The surface this binder covers is made of helices rich in charged side chains, a glycine-rich loop leading to a histidine and a phenylalanine, and a small hydrophobic patch. It belongs to a DHHA1 domain-containing protein from Streptococcus, and the binder is an antibody Fv. Every structure and outcome here reflects a computational prediction, with nothing measured in a laboratory.

Target sequence: AMSGIDATFVVSKNTQGYVSISARSRSKINVQRIMENMGGGGHFNLSAAQIKDLTVAEVTRKLNQEIIDEVIKKEEVIVE

Starting design: VH: QVQLKQSDAELVKPGASVKISCKASGYTFTRYAMHWVKQKPEQGLDWIGYINAYFGVVKYNEKFKDKVTLTADKSSSTASMHLNSLTSEDSAVYFCKRSYYSDYYWGQGTTLTVSS VL: DILMTQSHKFMSTSVGDRVSITCKASQDILYLLAWYQQKPGRSPKVLIYSADNRYTGVPDRFTGSGSGTDFTLTISNVQSEDLTDYFCQQEYSTHRTFGVGTKLELK

The two are predicted to dock like this:
């Protein structure tokens, strides 16, 4: 599981063999957009995804890339 | 330059099925979810669902889950929407769209007319 | 579902006027609202995203404001090409929802 000041992501494997992500945002990070890119969804501050046929390590790597991309994209908009 | 090019207008009979396609260019097709929207005159717009081509995952508005099937072909960068058991209530303009933060891209729309 | 309400289906105005179109969300959607312009037979064209950010190429006479549940699109110095349809969309949730639109027409 990863935590940041603005958002928390918990990645775990459930008993059905899926990798689950639960995501909660405290303010700035839009976890809904991140989870759509992970094949899930929800609301801005509370979203989830379930992913078949990948390991926790593989899902975590993709998730980290999506988090980085969301942070970079948000910074670009603010600078404008 | 990002472009979403949709298939041509369709005139079909009740009870038939139809496939509406949306070919994406100018970006990595699997990077962003592709959403679909239905627009009827006087009734506004309804979100149909999305497809995530990277994971092969589809999410549907419950209202459309028995009417619509969303697919994607990564090799041709094409998202498709299949509508079954057509009735006059399915007559509408259908759009594909990709939106992420400050980037807003809509297809040109595909008009479906279901008529006896 | 998050209901998006535009209270006026039609609004009358004159070229050169200032008009404000409102959109109300049934729950707090923070700033996650877009405004679209749509001309007959065309795709929606985004004007404003994230409540108050003008999209590239949109004239500065279009201004978005509001947050939470109450949002406003203001058109100053209305031009003849502005006499068309406007609708809002929330992007707070994956299940996107839209206002039914407001048609701006000549007084």
């Amino acid at each position: 599981a990863m935590s940041g000041i603005d958002a928390t992501f918990v990645v775990s494997k459930n008993t059905q063999g899926y990798v689950s992500i639960s995501a909660r945002s405290r303010s700035k990070i839009n976890v809904q957009r991140i989870m759509e890119n992970m094949g899930g969804g929800g609301h801005f501050n509370l979203s989830a995804a379930q992913i078949k046929d990948l390991t926790v390590a593989e899902v975590t790597r993709k998730l980290n890339q999506e988090i980085i991309d969301e942070v970079i994209k948000k910074e670009e908009v603010i600078v404008e | 330059q990002v472009q979403l090019k949709q298939s041509d207008a369709e005139l079909v009979k009740p009870g038939a099925s139809v496939k509406i396609s949306c070919k994406a260019s100018g970006y990595t097709f699997t990077r962003y979810a592709m959403h679909w929207v239905k627009q009827k005159p006087e009734q506004g717009l309804d979100w149909i669902g999305y497809i995530n081509a990277y994971f092969g995952v589809v999410k549907y508005n419950e209202k459309f889950k028995d009417k619509v099937t969303l697919t994607a072909d990564k090799s041709s960068s094409t998202a498709s929407m299949h509508l079954n058991s057509l009735t006059s209530e399915d007559s509408a303009v259908y759009f594909c769209k990709r939106s992420y933060y400050s980037d807003y891209y809509w297809g040109q729309g595909t008009t479906l007319t279901v008529s006896s | 579902d998050i209901l998006m309400t535009q209270s006026h289906k039609f609004m009358s105005t004159s070229v050169g006027d200032r008009v404000s179109i409102t959109c109300k969300a049934s729950q707090d959607i923070l700033y996650l609202l877009a405004w679209y312009q749509q001309k007959p037979g065309r795709s929606p064209k985004v004007l404003i995203y994230s409540a108050d950010n003008r999209y590239t190429g949109v004239p500065d006479r279009f201004t978005g404001s509001g947050s939470g549940t109450d949002f406003t699109l203001t058109i100053s110095n209305v031009q003849s090409e502005d006499l068309t349809d406007y609708f809002c969309q929330q992007e707070y949730s994956t299940h996107r929802t839209f206002g039914v639109g407001t048609k701006l027409e000549l007084k």

Binder residues carry H: for the heavy chain or L: for the light chain, and target residues have no prefix. Numbering is sequential along each chain, with no antibody scheme applied. Each mutant is compared with the parent sequence, meaning the best design up to that point.

## Mutant 1: heavy CDR3

H:Asp103 forms a salt bridge with the target's Lys73. What does H:p.Asp103Phe do to the interface?

The modelled interface improves, and the edit enters the parent sequence. The phenylalanine finds no consistent partner in this model, and H:Tyr101 loses touch with Val77, so the contacts do not explain the gain. One possibility is that a negative charge is unwelcome so near the target's glutamate-rich tail, even with a lysine to pair with.

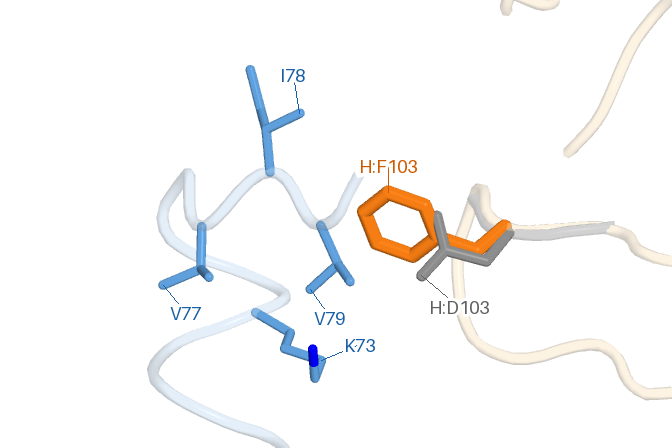
H:p.Asp103Phe is shown with the old side chain in gray, the new one in orange, and target residues Lys73, Val77, Ile78 and Val79 in blue. Here and below, any dashes link polar atoms that lie close in one sampled model; the discussion ignores those that don't recur across predictions.

## Mutant 2: heavy CDR1 and CDR2

H:Arg31 pairs with Glu66 and Asp69, while H:Asn52 hydrogen-bonds to the backbone of Glu36 and Asn37 and rests against Gly39. How does H:p.Arg31Trp + H:p.Asn52Arg fare?

Predicted affinity falls, and both edits are dropped. The tryptophan only grazes Lys62 and Glu66. H:Arg52 takes over a salt bridge to Glu66 and keeps the Asn37 bond, but gives up the Glu36 backbone bond and sits near the positive Lys62. L:Thr94 also loses its hold on Glu36. Either edit could be responsible.

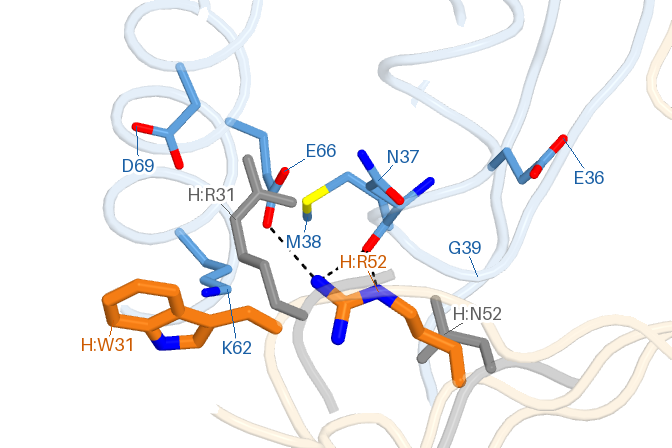
H:p.Arg31Trp + H:p.Asn52Arg appears with target residues including Glu36, Asn37, Lys62, Glu66 and Asp69.

## Mutant 3: light CDR1

L:Tyr31 makes only glancing contact with Lys28 and Phe44. Does the smaller ring of L:p.Tyr31His make a difference?

Predicted binding is essentially unchanged, so the tyrosine stays. The histidine settles against Phe44, while L:Ser93 slips off His43 and L:Thr94 loses a hydrogen bond to Gln32. The gains and losses may simply cancel.

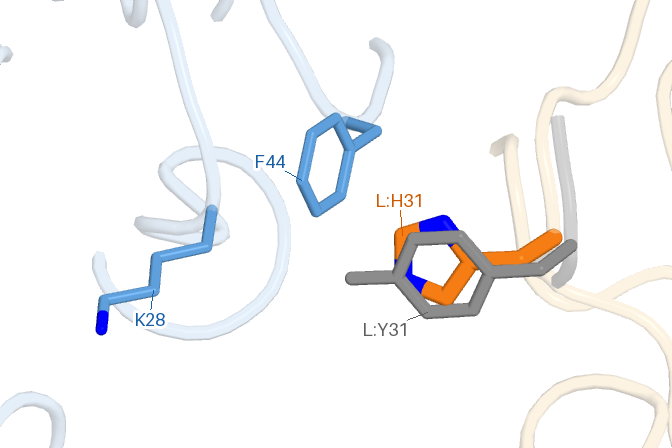
L:p.Tyr31His is drawn beside target Lys28 and Phe44.

## Mutant 4: light CDR1

L:Leu30 lies against the ring of Phe44. What follows when L:p.Leu30Ser makes it small and polar?

The edit is expected to help and is carried forward. Serine hardly reaches Phe44, but neighboring L:Tyr31 now leans on Lys28 and hydrogen-bonds to its backbone. H:Tyr100 gains a bond to the Asp69 backbone, although L:Thr94 loses its bond to Glu36. Removing bulk plausibly lets the light-chain loop seat itself better.

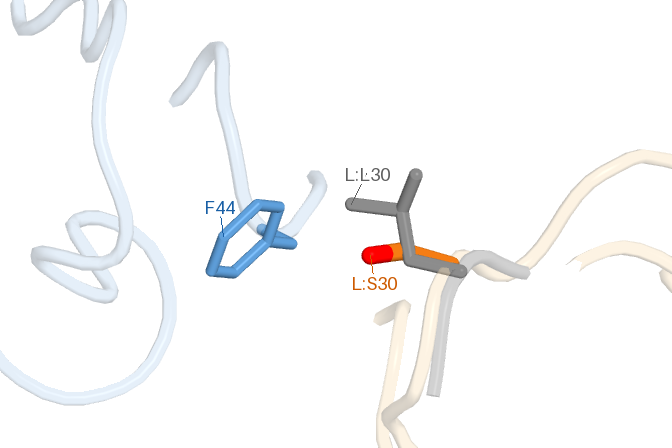
L:p.Leu30Ser is shown next to target Phe44.

## Mutant 5: heavy CDR1 and CDR2

H:Gly26 shares a main-chain hydrogen bond with Ile78, and H:Tyr54 lies along Lys62. What is the effect of H:p.Gly26Ser + H:p.Tyr54Asn?

The modelled interface deteriorates, and the parent sequence stands. Both new residues merely brush their former partners. Glycine may permit a backbone shape that serine resists, and asparagine offers less surface to the lysine's hydrocarbon stem, but the two effects cannot be separated here.

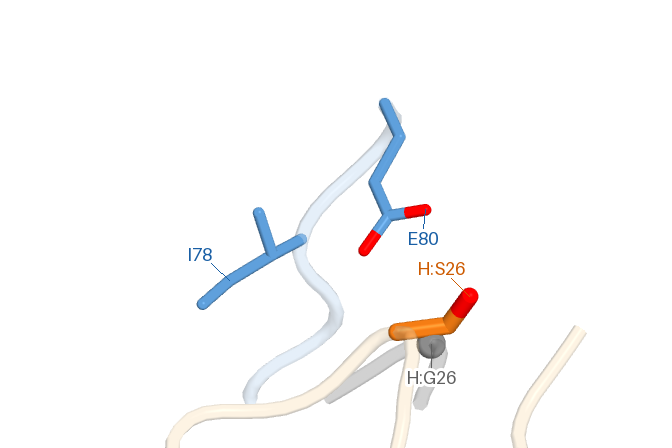
H:p.Gly26Ser appears with target Ile78 and Glu80.

## Mutant 6: heavy CDR2 and CDR3

H:Lys59 touches Gly40, and in the current parent sequence H:Phe103 rests against Glu75. Where does H:p.Lys59Thr + H:p.Phe103Lys lead?

Predicted affinity holds about level, and neither edit is kept. The threonine has no lasting contact with the target, while H:Lys103 still lies against Glu75. H:Tyr100 loses its bonds to the backbone of Asp69 and Glu70. Unless the edits offset each other, position H:103 does not need a ring, which fits the idea that removing aspartate is what counts.

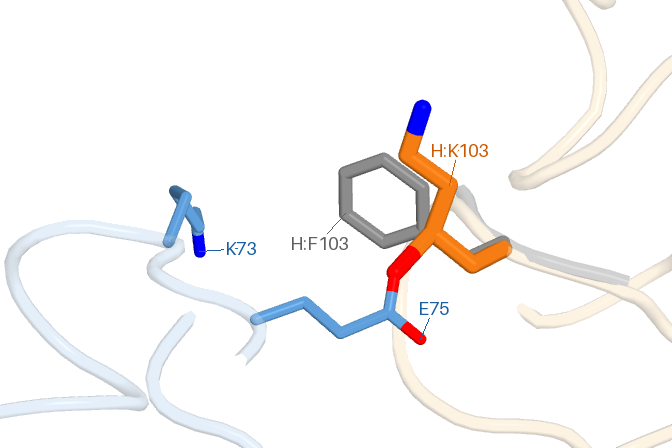
H:p.Phe103Lys is drawn with target Lys73 and Glu75.

## Mutant 7: heavy CDR3

H:Tyr101 sits against Arg33 and Lys73. How does the interface respond to H:p.Tyr101Trp?

There is no appreciable change in predicted binding, and tyrosine remains. Tryptophan keeps those partners and adds a hydrogen bond to Glu70, but H:Tyr100 loses its backbone partners at Asp69 and Glu70. The adjacent rings seem to trade contacts along the same helix.

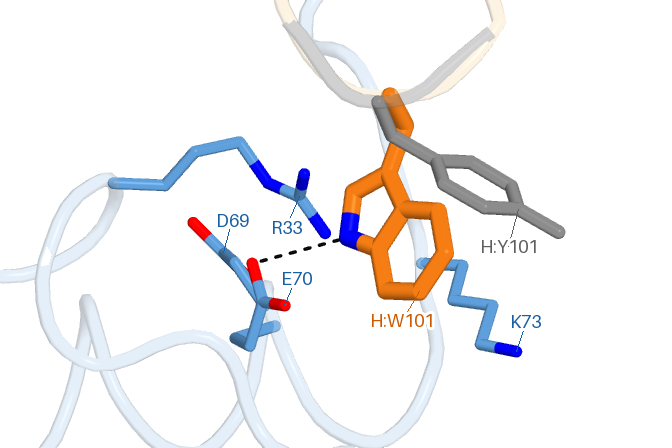
H:p.Tyr101Trp is shown among target Arg33, Asp69, Glu70 and Lys73.

## Mutant 8: heavy CDR2

H:Phe55 nestles among Met38, Ile51, Leu54 and Lys62. What comes of adding a hydroxyl with H:p.Phe55Tyr?

Predicted affinity falls sharply, and the edit is discarded. Tyrosine still meets Met38, Ile51 and Lys62 but no longer Leu54. The likely cost is pushing a polar group into a hydrophobic patch, where it sheds water without gaining a hydrogen-bond partner. New light-chain bonds to Gln32 and Glu36 do not make up for it.

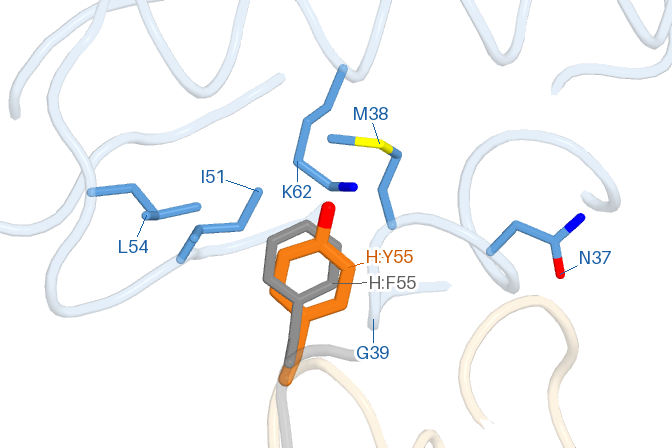
H:p.Phe55Tyr appears with target residues including Met38, Ile51, Leu54 and Lys62.

## Mutant 9: heavy CDR1 and light CDR3

H:Ala33 just reaches Glu36 and Asn37. L:Tyr92 lies against His43 and Phe44 and shares a main-chain hydrogen bond with Phe44. What happens with H:p.Ala33Pro + L:p.Tyr92Gly?

Predicted binding is improved, and both edits join the parent sequence. Proline fits closely against Glu36 and Asn37, and glycine preserves the main-chain bond. The backbones of L:Glu91 and L:Ser93 now bond to Gln32, and L:Ser30 meets Phe44, though H:His35 loses its bond to Glu36. Proline may fill a gap while glycine lets its loop draw closer, but neither can be credited alone.

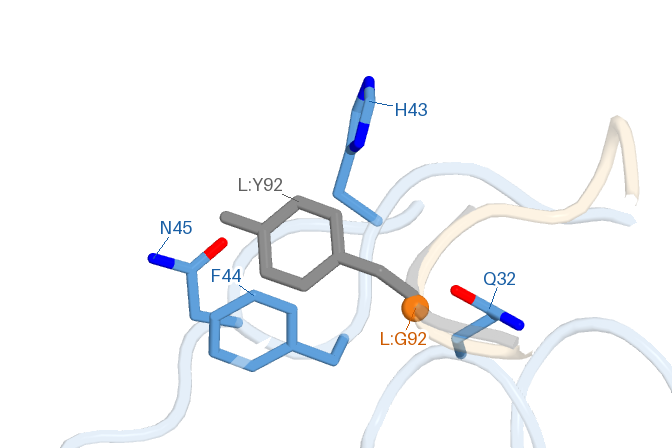
L:p.Tyr92Gly is drawn with target Gln32, His43, Phe44 and Asn45.

## Mutant 10: heavy CDR1 and light CDR3

H:His35 now only skims Glu36, with which L:Arg96 forms a salt bridge. How does H:p.His35Tyr + L:p.Arg96Lys compare?

This pair is expected to hurt and is left behind. The tyrosine hydrogen-bonds to Glu36, and the lysine keeps the salt bridge and bonds to Gln32, while the L:Ser93 backbone loses its own Gln32 bond. These contacts do not readily explain the decline, though crowding around Glu36 is possible.

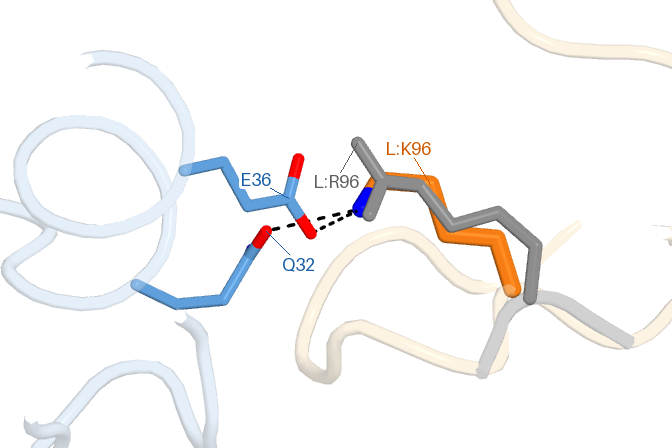
L:p.Arg96Lys is shown with target Gln32 and Glu36.

## Mutant 11: heavy CDR3

H:Phe103 still rests against Glu75. What does a hydroxyl do here, in H:p.Phe103Tyr?

The modelled interface is about as good as before, and phenylalanine is retained. Tyrosine extends the contact to Glu76, while H:Arg31 lets go of Glu76 and H:Gly26 loses its bond to Ile78. The polar tail appears to accommodate the hydroxyl by exchanging partners.

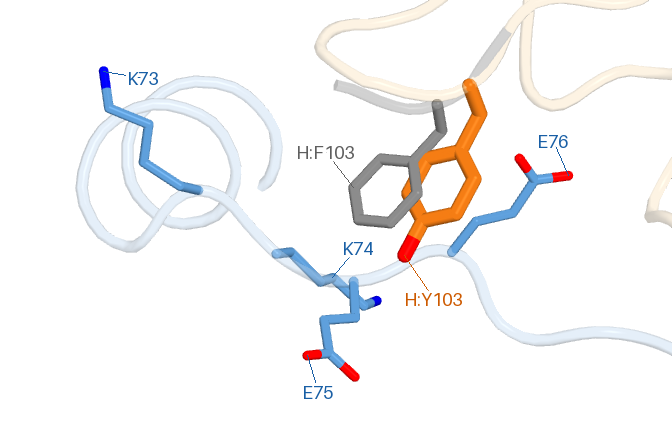
H:p.Phe103Tyr appears beside target Lys73, Lys74, Glu75 and Glu76.

## Mutant 12: heavy CDR2

H:Tyr54 lies along Lys62. Does the broader ring of H:p.Tyr54Trp change anything?

Predicted affinity stays roughly where it is, and the edit is not adopted. Tryptophan meets the same lysine and no other contact shifts, suggesting that tyrosine already covers the useful surface.

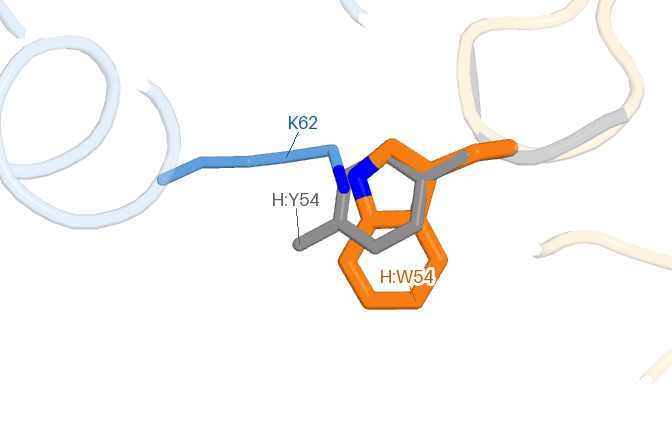
H:p.Tyr54Trp is drawn against target Lys62.

## Mutant 13: heavy CDR3

H:Tyr105 touches Glu75 and hydrogen-bonds to it. What results when H:p.Tyr105Gly removes the side chain?

Predicted binding is much the same, so the parent sequence keeps its tyrosine. Glycine makes no persistent contact, and the links from H:Gly26 to Ile78 and from H:Arg31 to Glu76 disappear, while H:Tyr101 gains a bond to Glu70. That bond may compensate, or the tail contacts may be worth little.

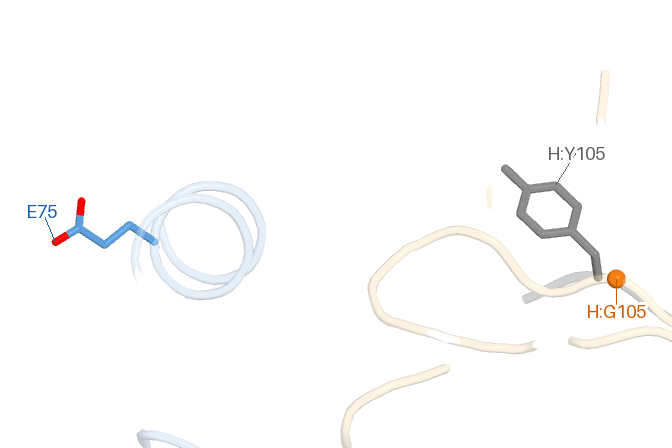
H:p.Tyr105Gly is shown near target Glu75.

## Mutant 14: heavy CDR2

H:Asn52 bonds to the backbone of Glu36 and Asn37 and touches Gly39. How does H:p.Asn52Tyr turn out?

Predicted binding is reduced, and asparagine stays. Tyrosine keeps the Asn37 bond and the Gly39 contact but loses the Glu36 backbone bond, as arginine does in mutant 2. H:Arg31 also loses its salt bridges to Glu66 and Asp69. A compact amide probably suits this helix end better than a large side chain.

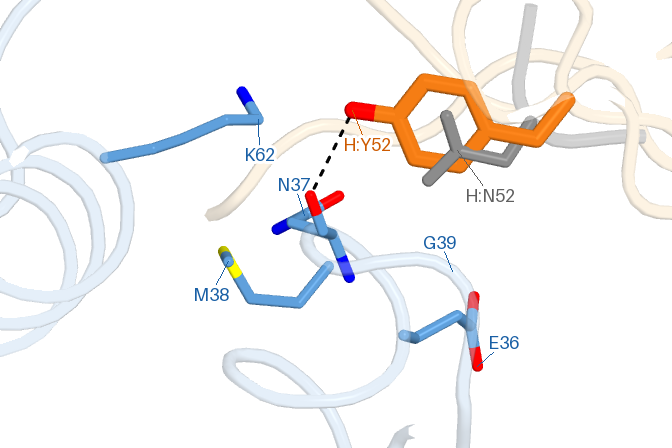
H:p.Asn52Tyr appears with target Glu36, Asn37, Met38, Gly39 and Lys62.

## Mutant 15: light CDR1

L:Asp28 lies at the fringe of Phe44. What does the hydrophobic replacement L:p.Asp28Leu do?

The edit is expected to be neutral and is not kept. Leucine likewise only grazes the ring, so the position is probably too peripheral to matter much.

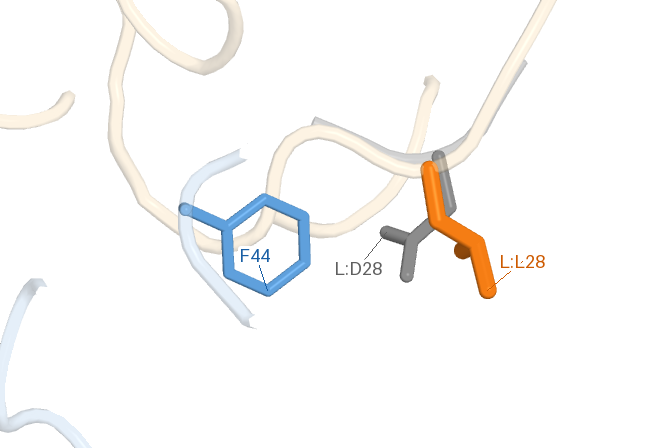
L:p.Asp28Leu is drawn near target Phe44.

## The resulting design

The best design overall is mutant 9, which carries H:p.Ala33Pro + H:p.Asp103Phe + L:p.Leu30Ser + L:p.Tyr92Gly. Its modelled interface is far better than that of the starting design and is predicted with confidence.

Final design: VH: QVQLKQSDAELVKPGASVKISCKASGYTFTRYPMHWVKQKPEQGLDWIGYINAYFGVVKYNEKFKDKVTLTADKSSSTASMHLNSLTSEDSAVYFCKRSYYSFYYWGQGTTLTVSS VL: DILMTQSHKFMSTSVGDRVSITCKASQDISYLLAWYQQKPGRSPKVLIYSADNRYTGVPDRFTGSGSGTDFTLTISNVQSEDLTDYFCQQEGSTHRTFGVGTKLELK

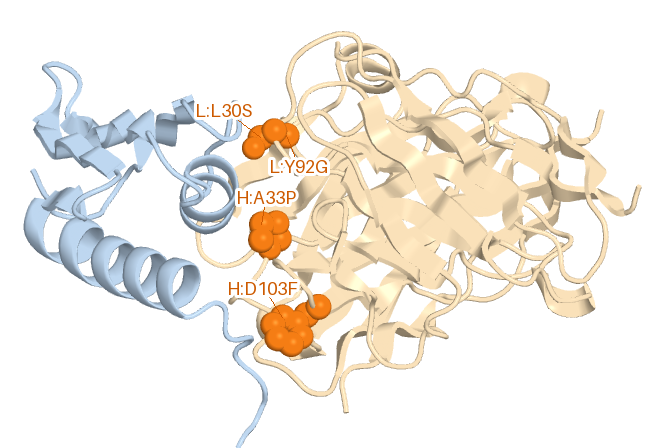
The whole final complex shows the target in pale blue and the binder in pale orange, with side chains that differ from the start as orange spheres.

## What this target wants

The predictions favor a nonpolar ring at H:55 against Met38 and Ile51, a compact hydrogen-bonding residue at H:52 for the backbone of Glu36 and Asn37, and an aromatic at H:54 along Lys62, where tyrosine and tryptophan serve about equally. In the best model, H:Arg31 meets the acidic Glu66, Asp69 and Glu76, while L:Thr94 and L:Arg96 hold Glu36 and the rings of H:Tyr100 and H:Tyr101 cover Arg33.

Near Phe44, the models prefer small residues and backbone hydrogen bonds: serine at L:30, and glycine at L:92 in combination with proline at H:33. At H:103 they favor phenylalanine or tyrosine over aspartate, and lysine also appears tolerated.

They argue most strongly against a hydroxyl on the H:55 ring. They also disfavor bulk at H:52, serine at H:26 paired with asparagine at H:54, and tyrosine at H:35 paired with lysine at L:96. Larger rings at H:54 or H:101, or reshuffled contacts with the target's tail, offer little predicted gain.